Scientist: The target is a BC1872 family protein from Paenibacillus, and the binder is a nanobody.

Target sequence: MAMTREQIREKWNEMTPRERDAWVAEVVQPPVLSVLCFYVLPHYTTDISAAGLVLAKIPGEVYIYRKTTGGFVVSFGYSTDDCPECGEDSFEVQAQGIETTLSEAICLAALIAKLSESSV

Starting nanobody: EVQLLESGGGLVQAGDSLRLSCAASGRTSSIYATGWFRQAPGKEREFVAAITSYLGYTYYADSVKGRFTISRDNAKNTVYLQMNSLKPEDTAIYYCAAVSVDRDVISMSPENIDYWGQGTQVTVSS

Backbone model:
Amino acid sequence: MAMTREQIREKWNEMTPRERDAWVAEVVQPPVLSVLCFYVLPHYTTDISAAGLVLAKIPGEVYIYRKTTGGFVVSFGYSTDDCPECGEDSFEVQAQGIETTLSEAICLAALIAKLSESSV
Amino acid sequence: EVQLLESGGGLVQAGDSLRLSCAASGRTSSIYATGWFRQAPGKEREFVAAITSYLGYTYYADSVKGRFTISRDNAKNTVYLQMNSLKPEDTAIYYCAAVSVDRDVISMSPENIDYWGQGTQVTVSS
């Protein structure tokens, strides 16, 4: 089910941290639910080590920008060589998360990368 | 604070189909997975099927694979169990079950289930 970037951000904004963690888990590490299997749900959005595992699951390049006004911008994308006048590579943003903590920004960007685009 | 309400049980003949419904109310945003268990007379509850809340991953017991399909309607907060090619062995009380996101450990073992419905009887005659 494809969601727009705006729909993802709207849903994210109304969720608790554990609900966000569960959504991230389904996207990056599909659970195994059975009588004999136990699945530990990581604290992806509040534990930077867990968020690092999320970061590793998204292909392409990543830019992390800490704002002077506070907060983080995490952008996943790809460099392209498409400026005919200057010849410089440009970074094409595929997905971007903006949040007050790095863990949250990584996780939001990852959700957008995985859920909002079926073509690139 | 989550309530589960089953419906759709009944008496059918072998080979027939039946669809069970499980409507959730209350704090439904806290549900990570919803599923079905069943209990035949003299037996323990056994897992039948489950579906996750966000991306809808599905899981089935081996005994029902290919015959049963779990699905959900998020707008209605309702999970369905479509039971096709029913056999007398499928006769049981079917319980809706849900697991909360608030758990550290998530599984579909009965002791890890946070919410149970009252159950609905399915009887398959030969």

Where do they meet?

Colleague: The target's site combines helical residues, including Arg18, Glu19 and Glu26, with a largely hydrophobic loop from Pro30 to His43. Numbering runs sequentially along each chain, without an antibody scheme. All structures and outcomes here are computed predictions rather than measurements.

Scientist: With the starting design as our template, what does D102W+R103Y in CDR3 do?

Colleague: Predicted binding is greatly reduced. The binder's Arg103 makes a backbone hydrogen bond to target Arg18, which Tyr103 loses. Asp102 only grazes that arginine, and Trp102 only grazes target Thr16. Two bulky rings may distort this stretch of CDR3.

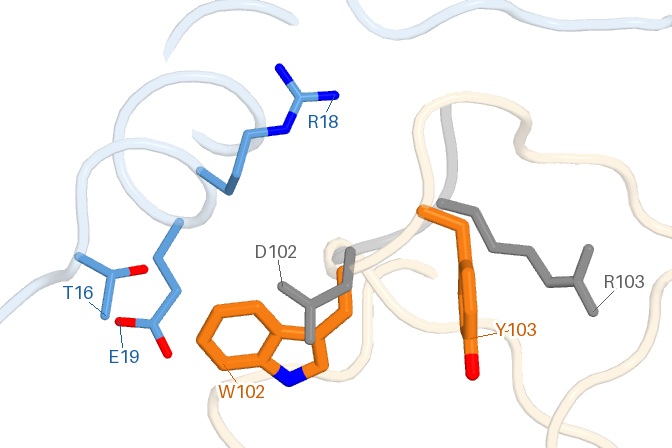
D102W+R103Y, with old side chains gray, new ones orange, and target Thr16, Arg18 and Glu19 blue. Dashes in these pictures mark polar contacts in a single prediction; some don't hold up in repeat predictions, and the text doesn't count them.

Scientist: What about Y59F+M108W, in CDR2 and CDR3?

Colleague: The modelled interface improves, and this mutant becomes the template. Phe59 gives up tyrosine's hydrogen bond to the backbone of target Pro31 but still rests against Pro31, Val32 and Leu33, a nonpolar patch suited to a phenyl ring. Met108 contacts target Leu33 and pairs with the Ser34 backbone, whereas Trp108 just brushes Val35. These contacts don't explain the gain.

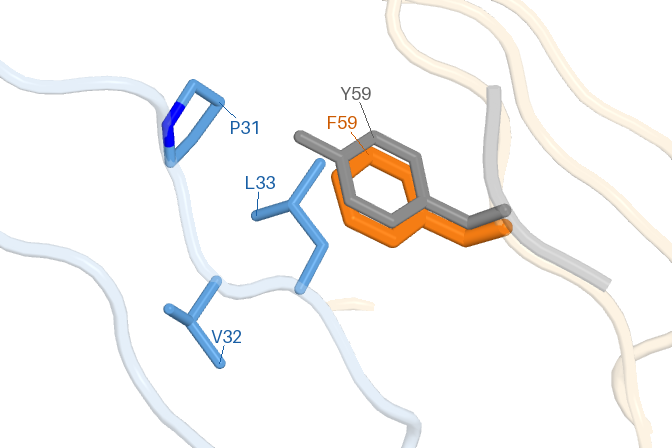
Y59F beside target Pro31, Val32 and Leu33.

Scientist: And Y54H in CDR2?

Colleague: Predicted binding is essentially unchanged, so the template stays. Tyr54 lies against target Lys11, Met15, Ala22, Trp23 and Glu26 and hydrogen-bonds to the Glu19 backbone. The smaller histidine keeps the Trp23 and Glu26 contacts and forms a hydrogen bond to Lys11, which may offset the losses.

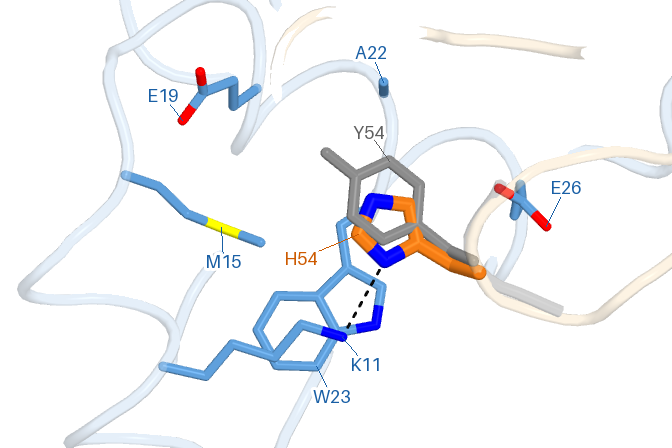
Y54H among target Lys11, Met15, Glu19, Ala22, Trp23 and Glu26.

Scientist: How does S29H+F59L+V101S+D104N fare, across all three CDRs?

Colleague: It brings a large predicted loss, and the binder cannot be placed reliably. In the template, Ser29 hydrogen-bonds to target Glu19, Phe59 covers the nonpolar patch, Val101 sits against target Arg18, Glu19 and Ala22, and Asp104 forms a salt bridge with Arg18. Reduced hydrophobic packing and the lost charge could both matter, but no single mutation can be blamed.

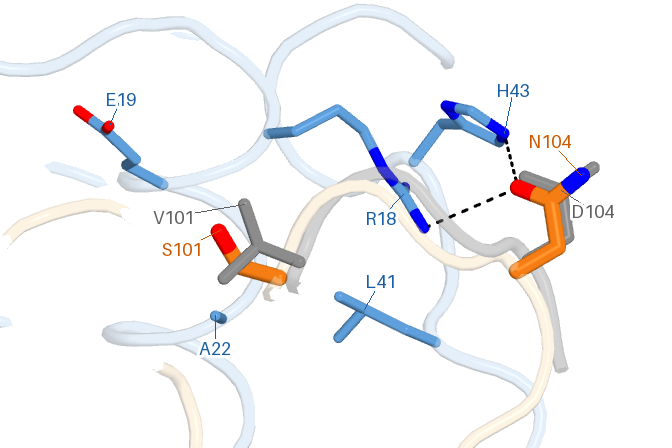
V101S+D104N near target Arg18, Glu19, Ala22, Leu41 and His43.

Scientist: What happens with D102E alone?

Colleague: It is computed to be neutral and isn't kept. Glutamate carries the same charge one carbon farther, turning a glancing contact with target Arg18 into packing, with no evident benefit.

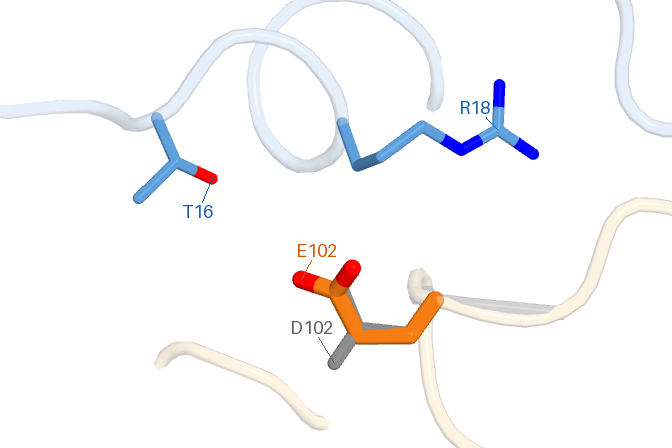
D102E beside target Thr16 and Arg18.

Scientist: And G56Y+F59L in CDR2?

Colleague: The modelled interface deteriorates sharply, leaving no trustworthy pose. The binder's Gly56 lies just within reach of target Glu26, and a tyrosine may not fit there. Leu59 may cover the nonpolar patch less well than a ring. Both mutants containing F59L fare badly, which makes it suspect without isolating it.

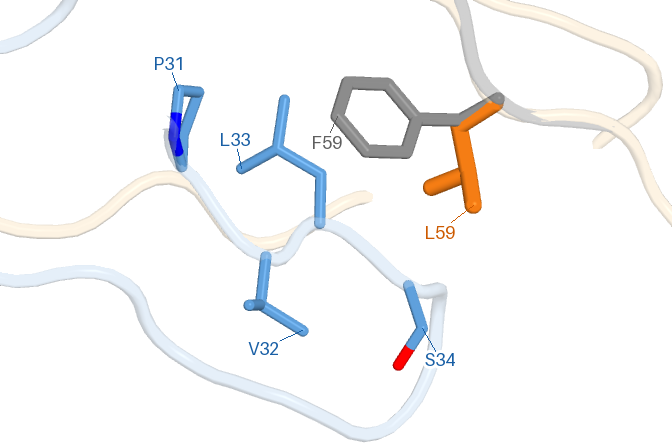
F59L, overlaid on the template's pose, with target Pro31, Val32, Leu33 and Ser34.

Scientist: What about the neighbouring pair, L55H+Y57W?

Colleague: That is computed to be strongly unfavorable, again without a reliable placement. The template's Leu55 nestles against target Met1, Glu26 and Val27, while Tyr57 meets target Pro30 and Pro31 and hydrogen-bonds to the Glu26 backbone. Histidine may be too polar for its spot, or tryptophan too large.

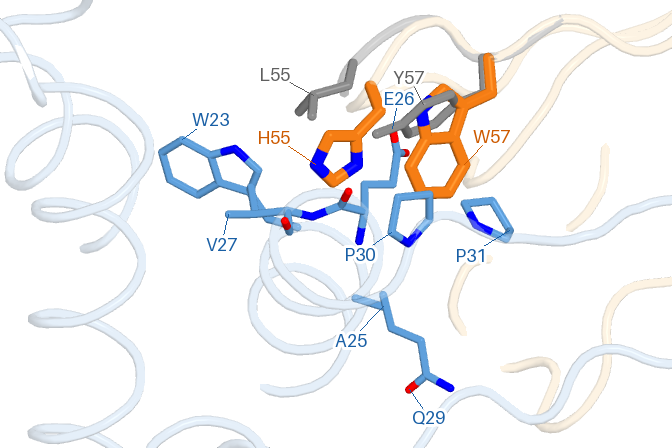
L55H+Y57W, overlaid on the template's pose, near target Glu26, Val27, Pro30 and Pro31.

Scientist: What comes of Y32F+S53Q+Y54H+D102E?

Colleague: Predicted binding is improved, and all four enter the template. In CDR1, Phe32 keeps tyrosine's contacts with target Ala22 and Tyr39 and adds Pro31 and Leu41, nonpolar neighbours that suit a ring without a hydroxyl. Gln53 retains serine's backbone hydrogen bond to target Glu26. His54 again bonds to target Lys11, Glu102 leans on target Arg18, and the binder's Arg27 gains a hydrogen bond to the backbone of target Glu14. Since Y54H and D102E are each neutral alone, Phe32's wider packing is a plausible but unproven cause.

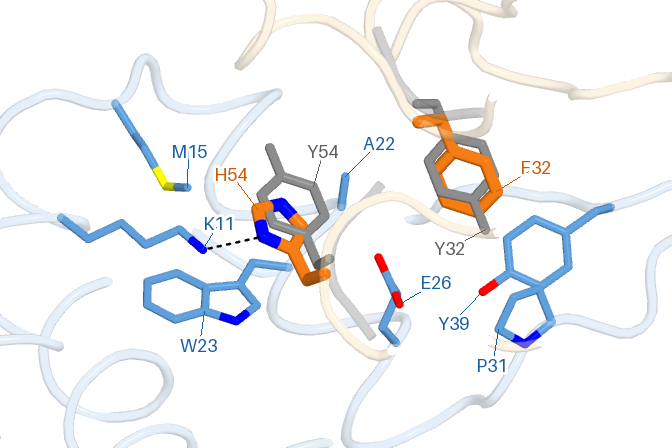
Y32F+Y54H among target Lys11, Ala22, Trp23, Glu26, Pro31 and Tyr39.

Scientist: And S30N in CDR1?

Colleague: There is no appreciable predicted change, and serine stays. Both side chains only skim target Glu19, although the binder's adjacent Ser29 picks up some packing against it.

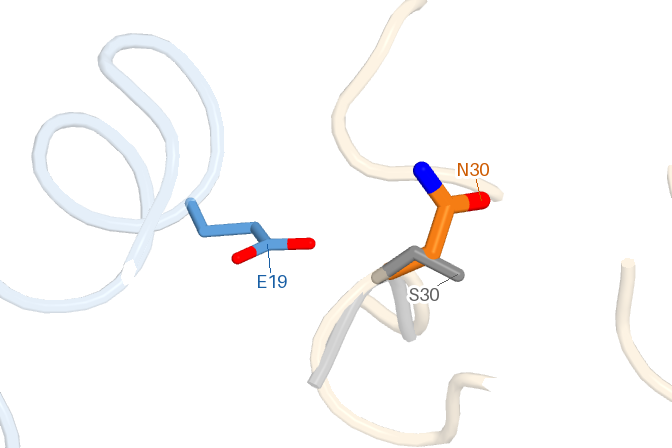
S30N beside target Glu19.

Scientist: What does reverting two positions, E102D+W108M, do?

Colleague: The modelled interface holds level, so the template keeps Glu102 and Trp108. Asp102 scarcely reaches target Arg18, and the binder's Val101 loses its backbone hydrogen bond there. Where Trp108 touches target Leu33 and Val35, Met108 contacts Leu36 and pairs with its backbone. Either these changes cancel, or both positions tolerate either residue.

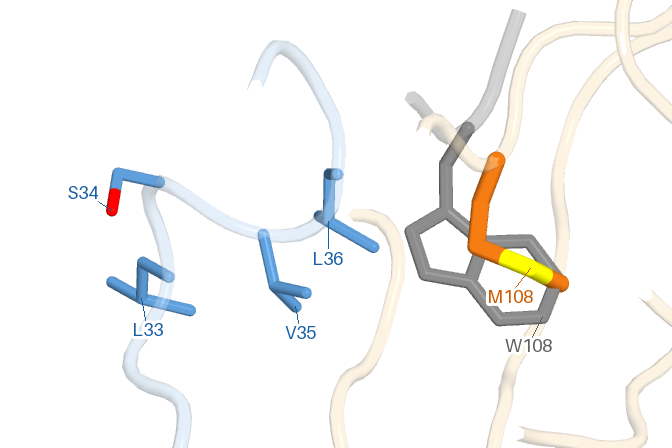
W108M beside target Leu33, Ser34, Val35 and Leu36.

Scientist: How about R27N in CDR1?

Colleague: Predicted binding is about the same, and arginine remains. Arg27 forms a salt bridge with target Glu19 and a hydrogen bond to the Glu14 backbone, and the short, neutral asparagine loses both. Perhaps competition from water makes those bonds worth little.

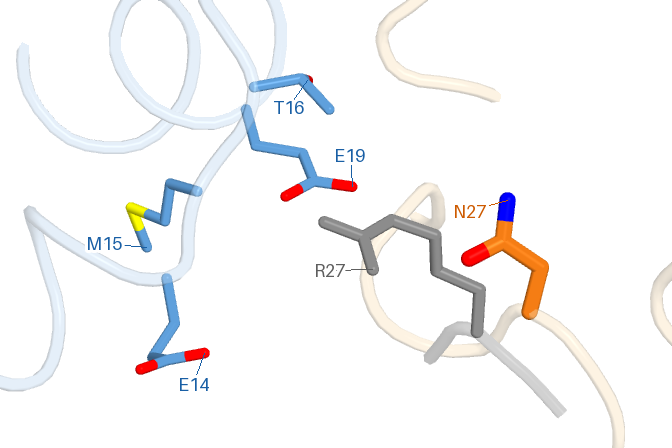
R27N near target Glu14, Met15, Thr16 and Glu19.

Scientist: And T52N+V105F+I106V+S107V, in CDR2 and CDR3?

Colleague: The predicted loss is large, and the binder shifts. Thr52 hydrogen-bonds to target Glu26, but Asn52 lies against Tyr39 instead. In the template, Val105 rests on target Phe38, while Ile106 contacts target Tyr39 and Leu41 and pairs with the Tyr39 backbone. Their replacements hardly reach this loop, and Val107 loses serine's faint contact with target Cys37. The binder's Phe32, Gln53 and His54 also lose contacts, though Glu102 gains a hydrogen bond to target Thr16. Reshaping these side chains probably upsets the fit to both helix and loop.

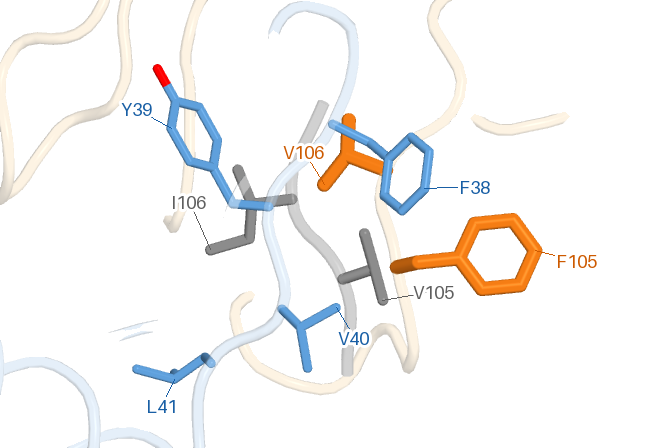
V105F+I106V beside target Phe38, Tyr39, Val40 and Leu41.

Scientist: What about S29G+D104Y?

Colleague: It is computed to make little difference and isn't carried forward. Gly29 loses serine's hydrogen bond to target Glu19, and Arg27 loses its bond to target Glu14. Tyr104 trades aspartate's salt bridge to target Arg18 and hydrogen bond to His43 for packing along Val40 through His43. Its backbone pairing with target Leu41 survives, so the ring's packing may compensate for the missing polar bonds.

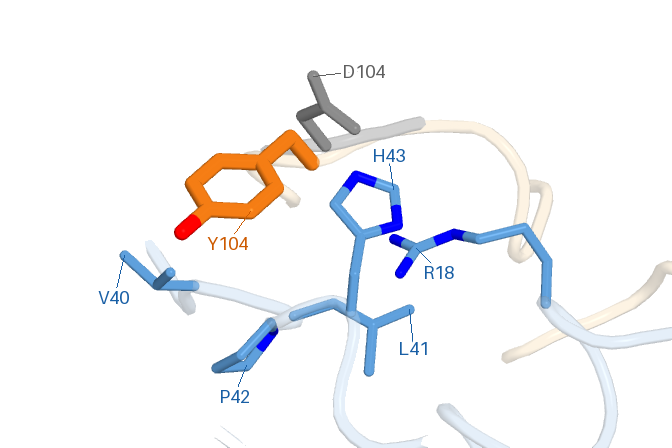
D104Y among target Arg18, Val40, Leu41, Pro42 and His43.

Scientist: What does A33L in CDR1 do?

Colleague: It gives a predicted gain and joins the template. The binder's Ala33 grazes target Leu33, and the new leucine only grazes target Leu36, so the benefit seems indirect. Binder Phe47 now meets target Leu33, Thr52 meets target Pro31, and Leu55 meets target Leu115, while Tyr57 leaves Pro31. The larger side chain may nudge its neighbours into a better fit.

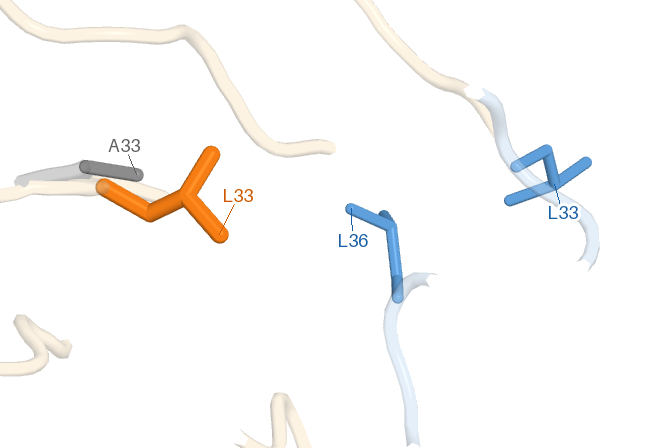
The binder's A33L beside target Leu33 and Leu36.

Scientist: And Y57F in CDR2?

Colleague: Predicted binding is effectively unchanged, so tyrosine stays. Either ring sits against target Pro30, and Tyr57 makes no hydrogen bond to the target in this template, so its hydroxyl appears dispensable.

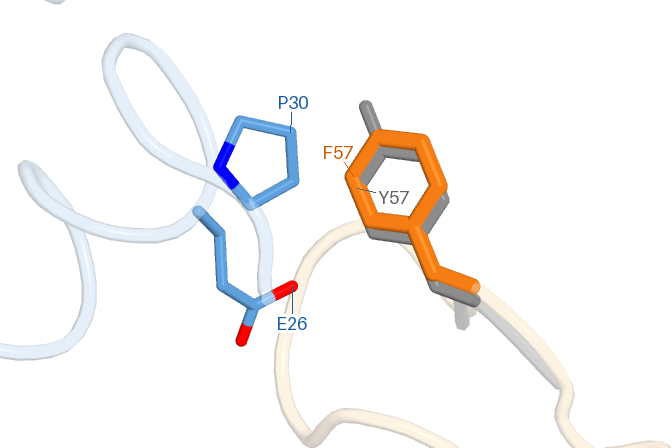
Y57F beside target Glu26 and Pro30.

Scientist: Which design is best overall?

Colleague: The one carrying Y32F+A33L+S53Q+Y54H+Y59F+D102E+M108W, whose predicted binding is greatly improved over the start.

Final nanobody: EVQLLESGGGLVQAGDSLRLSCAASGRTSSIFLTGWFRQAPGKEREFVAAITQHLGYTFYADSVKGRFTISRDNAKNTVYLQMNSLKPEDTAIYYCAAVSVERDVISWSPENIDYWGQGTQVTVSS

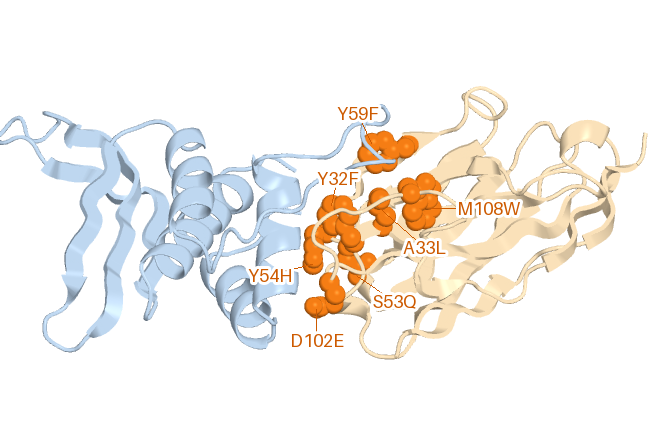
The final complex, with the target pale blue, the binder pale orange, and side chains that differ from the start as orange spheres.

Scientist: So what does this target want from a binder?

Colleague: The predictions favor backbone hydrogen bonds surrounded by close hydrophobic packing. Binder positions 52 to 55 hold target Glu26, with threonine at 52, histidine or tyrosine at 54, and leucine at 55. Phenylalanines at 32 and 59 and tyrosine or phenylalanine at 57 cover the region around target Pro30 and Pro31. Leucine at binder position 33 is the only individually isolated gain. In CDR3, Val101 sits against the helix, while positions 104 to 108 follow the target loop, with Val105 and Ile106 supplying aliphatic packing.

Binder positions 27, 29, 30 and 104 tolerate the substitutions tried, even when salt bridges disappear, and 102 accepts either acid. The predictions disfavor bulky aromatics at 102 and 103, leucine at 59, added bulk or polarity at 55 to 57, and reshaping 52 along with 105 to 107, though each of these warnings rests on combined mutations.